# Side-chain substitutions in a minibinder for a bacterial head decoration protein

An exposed phenylalanine marks the binding site on this bacterial head decoration protein. It lies on a strand, among loops bearing aromatic, aliphatic and charged side chains. The starting binder is a 68-residue minibinder with two helices. All structures and outcomes here are computed by a model, and none is measured.

Target sequence: MSINLGITKLTDIEPYNDIFPGLHPTMEVSEIVILSGQNLKRGACLGQINAEANPNNGKYTLWDEDSTDGSEVICGILGCDVDATIADGKGFMYVHGEFLKSGLSAGHEIIPGVYNNGSIVIKEDK

Starting binder: SEEELEELRRMIQLQQLQISMLMNILQELEAGGGDSEADKIRIAQLQRQIEEFAEEKQRFEERYRRLQ

The predicted pose of the binder on its target:
Amino acid sequence: MSINLGITKLTDIEPYNDIFPGLHPTMEVSEIVILSGQNLKRGACLGQINAEANPNNGKYTLWDEDSTDGSEVICGILGCDVDATIADGKGFMYVHGEFLKSGLSAGHEIIPGVYNNGSIVIKEDK
Amino acid sequence: SEEELEELRRMIQLQQLQISMLMNILQELEAGGGDSEADKIRIAQLQRQIEEFAEEKQRFEERYRRLQ
């Protein structure tokens, strides 16, 4: 029996996007500040600037493995669009869960796997 | 099935959590003045995203009702 039996109006089921595999992670979220100079969309992987001397310490930016300011370590997934092009922008992020690679973005190619001591799992799309 | 109903319930809860987070952020921005051009653009963006999550929540609620 196919998953699609009984669905008569596929266009009316459009679309729950996007970044979740449709199964069961606990929805843990944190309010965050996105560092100015970025226009980030829901699904952006985030790292936190973690350097006491940095005036931007504690703010979030796109996860980029080549960074050296702390944002080379993923800590969450952006849950809403934040246009911080001109100024810092508030948003929220998921801090725990399972996510689909195709809905995510980063400063580098994302490799599916387990991150952040198991709190973030990135899965390949089917 | 019972699994589909439970999954829909979780999706409804997710939409509500996202709406609540954006409403908190909107309230904070408005309490801080909210008067600059950047603030006005941000307020409008937050309002649109709240509406989008609310519409998605309603779609899941309708599907839940049909399946029970």

Binder helix 1 crosses this phenylalanine, target F92, while helix 2 meets the loop around target D81. Each mutant is made from, and compared with, the best design so far, called the incumbent. Residues belong to the binder unless assigned to the target.

## 1. L22F/R42H/F60A

L22F/R42H/F60A is far less likely to bind, by the model. In the incumbent, L22 rests against target C80 and F92, R42 hydrogen-bonds to the backbone of target D81 and K90, and F60 contacts target Y16. The mutant cannot be placed reliably, so the responsible substitution is unknown.

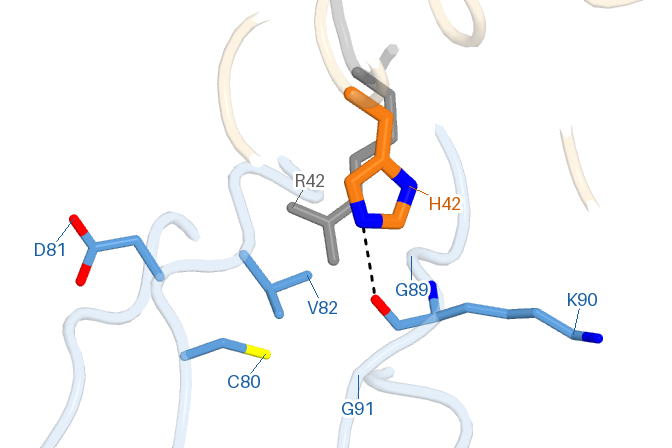
R42H near target D81, V82 and K90, with the old side chain gray, the new one orange and target residues blue. Only one of the repeated predictions is pictured each time, with dashes for its possible hydrogen bonds; only those that persist from model to model count as bonds in the text.

## 2. M21W/Q45H/E56Q

M21W/Q45H/E56Q ranks far worse. On helix 1, W21 retains methionine's partners, target V29, E31 and F92. On helix 2, H45 loses a faint contact with target D81–D83, while Q56 settles against target Y16. The indole may be too bulky, but the contacts leave the drop unexplained.

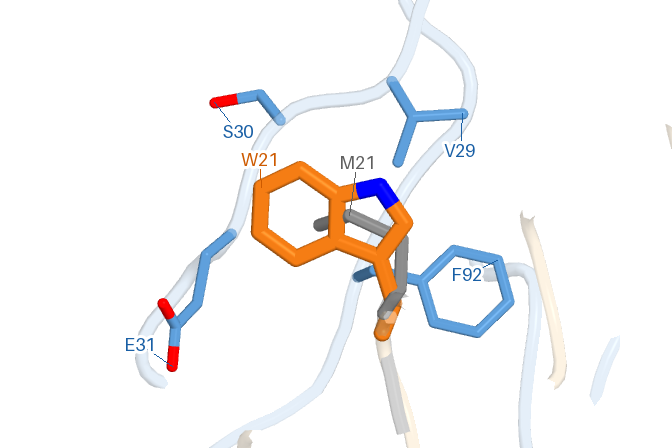
M21W beside target V29, E31 and F92.

## 3. E28V/E56R/R59H

E28V/E56R/R59H also ranks far worse, and its placement is uncertain. Valine cannot keep the salt bridge from E28 to target K90, a plausible cost even though it removes a like charge near target E31. E56 only grazes the target and R59 has no lasting contact.

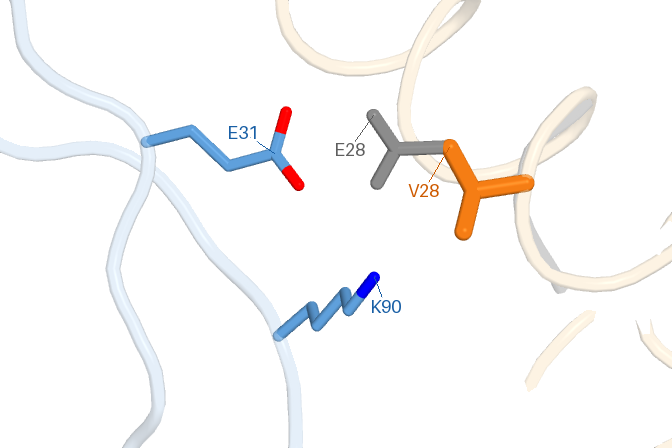
E28V near target E31 and K90, with the mutant laid onto the earlier design's pose.

## 4. Q49N/E55Q/E56S

Q49N/E55Q/E56S is more likely to bind, by the model, and becomes the incumbent. The shorter N49 keeps the hydrogen bond to the backbone of target D81, S56 lies against target Y16, and position 55 stays off the interface. The pose shifts, bringing M11, A38 and I41 against target L23, I86 and D83, respectively. Shorter side chains and less negative charge may let helix 2 sit better against acidic loops, though no substitution is isolated.

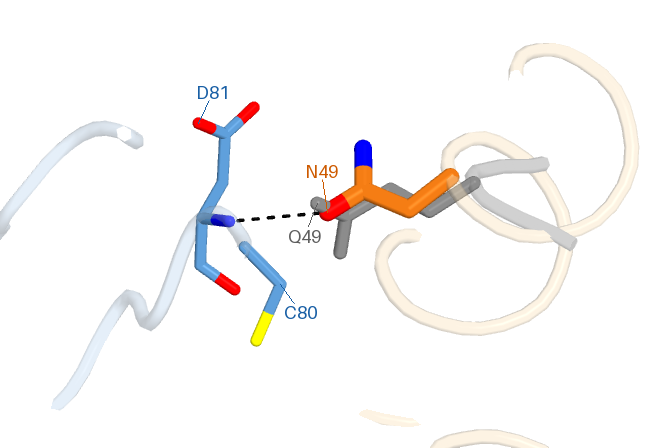
Q49N beside target C80 and D81.

## 5. L14F/S56A/L67I

L14F/S56A/L67I ranks far worse than the new incumbent. On helix 1, F14 keeps leucine's contacts with target F20, P25 and M27 and adds target Y94. On helix 2, however, A56 leaves target Y16, I67 leaves target I7, and A38 parts from target I86. These losses may outweigh the added aromatic contact.

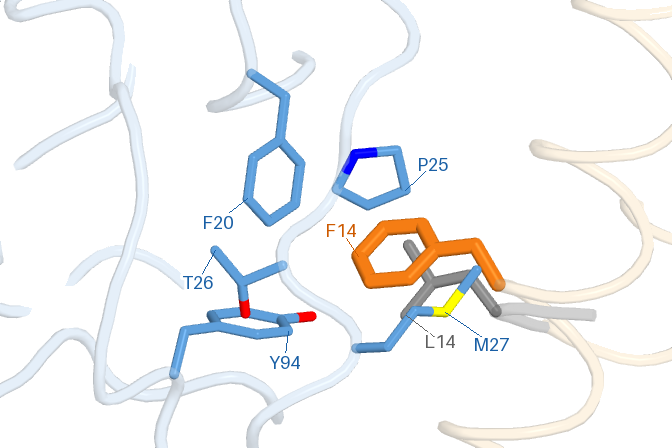
L14F among target F20, P25, M27 and Y94.

## 6. E7P/L8K/R42Y

By the model, E7P/L8K/R42Y is much less likely to bind. Y42 keeps the hydrogen bond to the backbone of target K90 but moves from target V82 toward G89. P7 only brushes target L23, which glutamate rested against, and position 8 remains out of contact. Proline may also disturb helix 1, so tyrosine need not be the cause.

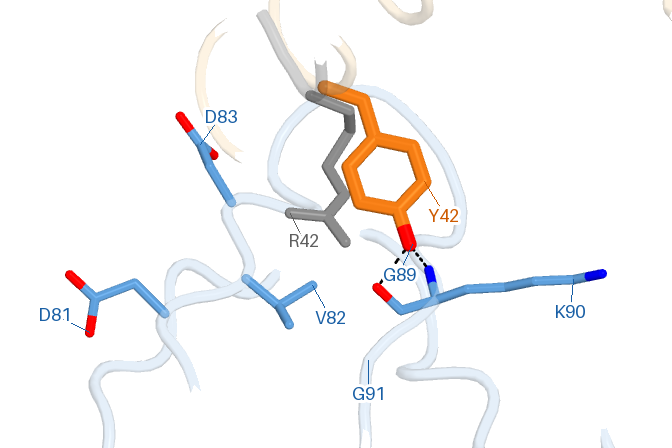
R42Y near target V82, G89 and K90.

## 7. N49A/F60H

N49A/F60H ranks far worse and adopts a different pose. Alanine cannot supply asparagine's hydrogen bond to the backbone of target D81 and instead meets target F92. H60 gives up target L23 and merely grazes target D18. Losing a polar and a hydrophobic anchor together probably dislodges helix 2.

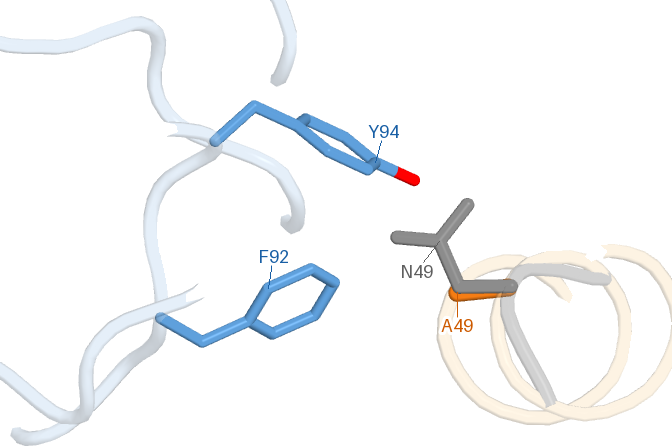
N49A near target F92 and Y94, with the old binder laid onto the new pose.

## 8. M21I/Q47K

M21I/Q47K ranks better, and both substitutions are carried forward. I21 stays against target E31 and F92 but releases target V29, while L14 gains target Y94 and some other helix 1 contacts lapse. Position 47 lies off the interface before and after. A compact, branched side chain may fit well beside target F92, although lysine could contribute through overall charge.

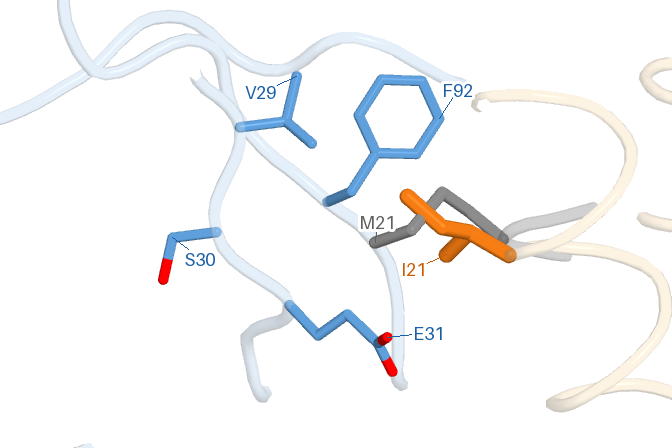
M21I beside target V29, E31 and F92.

## 9. I21L/A38I/F60Y

I21L/A38I/F60Y is far less likely to bind, according to the model. L21 trades target E31 for V29, and I38 keeps alanine's contact with target I86. Whereas F60 nestles against target E14, N17 and L23, Y60 only skims target Y16 and L23, perhaps because its hydroxyl fits poorly. The pose shifts, and R42 loses its hydrogen bond to the backbone of target K90.

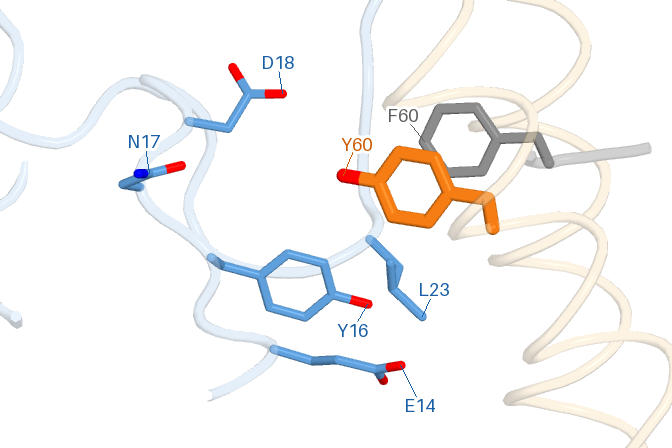
F60Y near target E14, Y16, N17 and L23.

## 10. R42K/F53D

R42K/F53D ranks far worse, with a shifted pose. K42 leaves target V82 and K90 for A87 and the backbone of D88, suggesting that positive charge alone does not reproduce arginine's fit. F53 lies against target Y16 and F92, and aspartate holds neither. Losing that aromatic packing is probably costly.

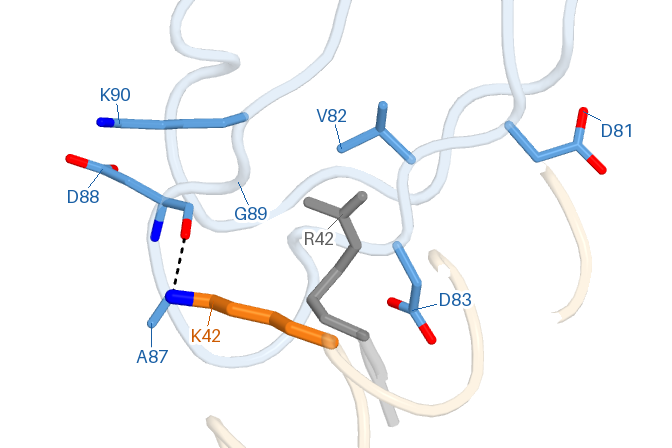
R42K near target V82, A87, D88 and K90.

## 11. E28D/F60N

The model ranks E28D/F60N far worse. The shorter D28 scarcely reaches target K90, so the salt bridge disappears despite the conserved charge. N60 keeps none of phenylalanine's contacts. The pose shifts and N49 loses its backbone hydrogen bond to target D81. Either substitution could account for the decline.

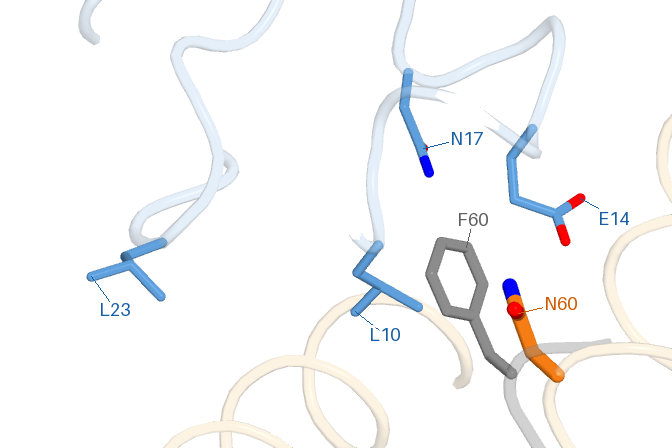
F60N near target E14, N17 and L23.

## 12. L14F/E37T

L14F/E37T ranks about level with the incumbent, which is retained. F14 keeps target F20, P25 and Y94 and exchanges M27 for T26. T37, like glutamate, just brushes target I86. Phenylalanine is tolerated here, which points to the accompanying substitutions or the different background as the problem in mutant 5.

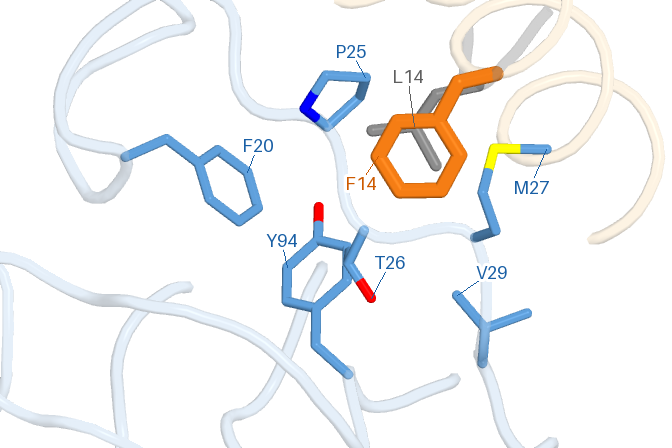
L14F among target F20, P25, T26 and Y94.

## 13. Q13R/Q45E/E52P

Q13R/Q45E/E52P is about as likely to bind as the incumbent, by the model, and is not adopted. R13 drops a marginal contact with target M27. E45 preserves glutamine's contacts, including the hydrogen bond to the backbone of target D83, but puts a like charge near target D81. P52 still touches target Y16 without hydrogen-bonding to it. The contacts do not explain why these liabilities, including a helical proline, are tolerated.

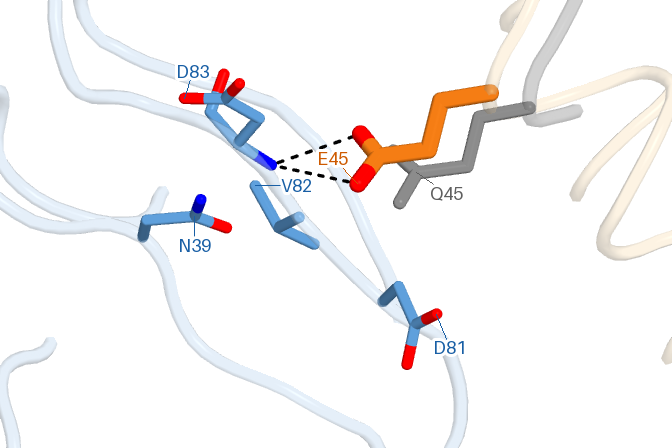
Q45E beside target D81, V82 and D83.

## 14. Q18V/A38M

Q18V/A38M ranks worse. On helix 1, V18 keeps target F92 and gains V29, but cannot make glutamine's hydrogen bond to target Y94. M38 remains against target I86. As the pose shifts, L14 loses target F20 and Y94, and L22 loses target C80. The hydrogen bond may help hold helix 1 in register.

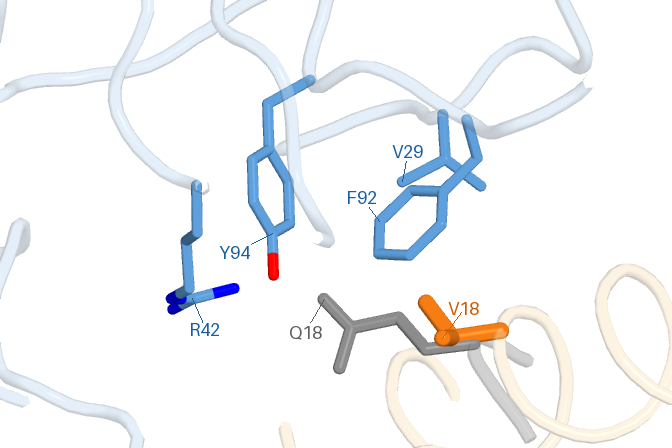
Q18V near target V29, F92 and Y94.

## 15. L14V/I25M/E37Y

With L14V/I25M/E37Y, the model finds binding far less likely. V14 retains target P25 and M27 but no longer reaches F20 or Y94. M25 adds target E31 to K90 and G91, and Y37 closes on target I86, yet the pose shifts. Valine is probably too small for a hydrophobic patch that accommodates leucine or phenylalanine.

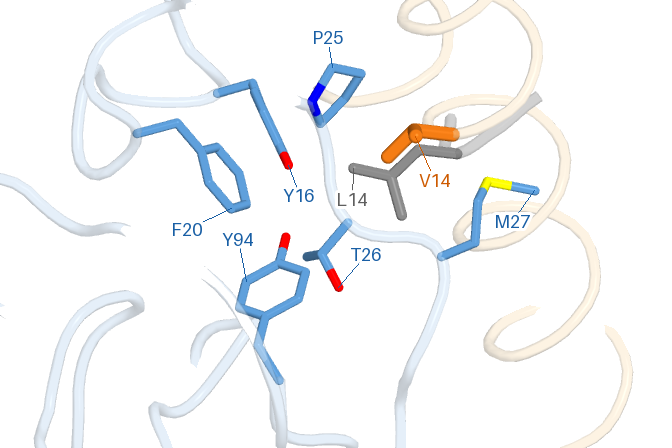
L14V near target F20, P25, M27 and Y94.

## 16. I21L/F60K

I21L/F60K ranks far worse. L21 again exchanges target E31 for V29, while K60 forms no lasting contact in place of phenylalanine's. The shifted pose also puts E28 near the like-charged target E31. Losing the ring is a plausible cause, but leucine's effect cannot be separated from it.

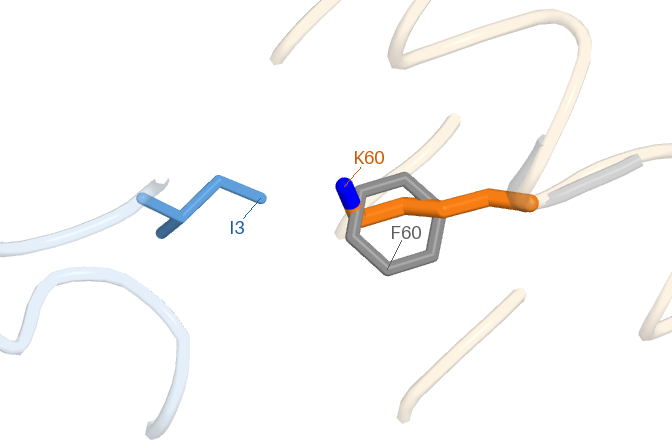
F60K with target I3, the old binder laid onto the new pose.

## What the predictions favor

The best design is mutant 8, which carries M21I/Q47K/Q49N/E55Q/E56S. It ranks better than the start and has a confidently predicted interface.

Final binder: SEEELEELRRMIQLQQLQISILMNILQELEAGGGDSEADKIRIAQLKRNIEEFAQSKQRFEERYRRLQ

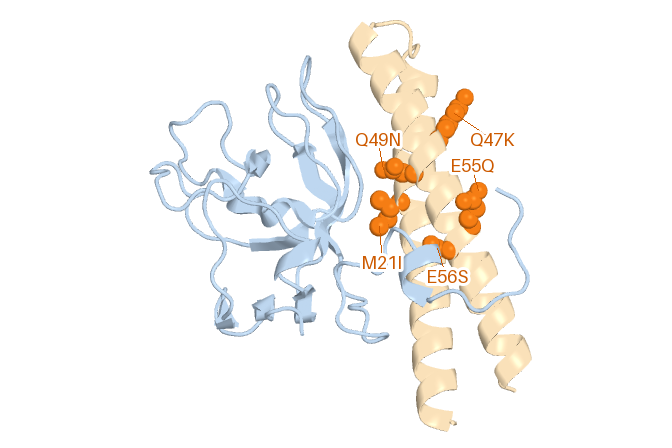
The final complex, with the target pale blue, the binder pale orange and side chains that differ from the start as orange spheres.

Every mutant combines substitutions, so preferences at single positions remain inferences. The predictions favor a hydrophobic core of I21, L22 and F53 around target F92, with a leucine-sized or larger side chain at position 14 reaching target F20 and Y94. They also favor F60 near target L23, since every mutant replacing it ranks far worse.

Around that core, the model favors polar side chains of the right reach: Q18 for target Y94, E28 for the charge of target K90, and R42 and N49 for the backbone of target K90 and D81, respectively. In the best design, the small S56 hydrogen-bonds to target E14, which also forms a salt bridge with R59.

The predictions argue against tryptophan or leucine at position 21, shortening 14 or 28, replacing R42, removing the amides at 18 or 49, and putting charge in place of F53 or F60.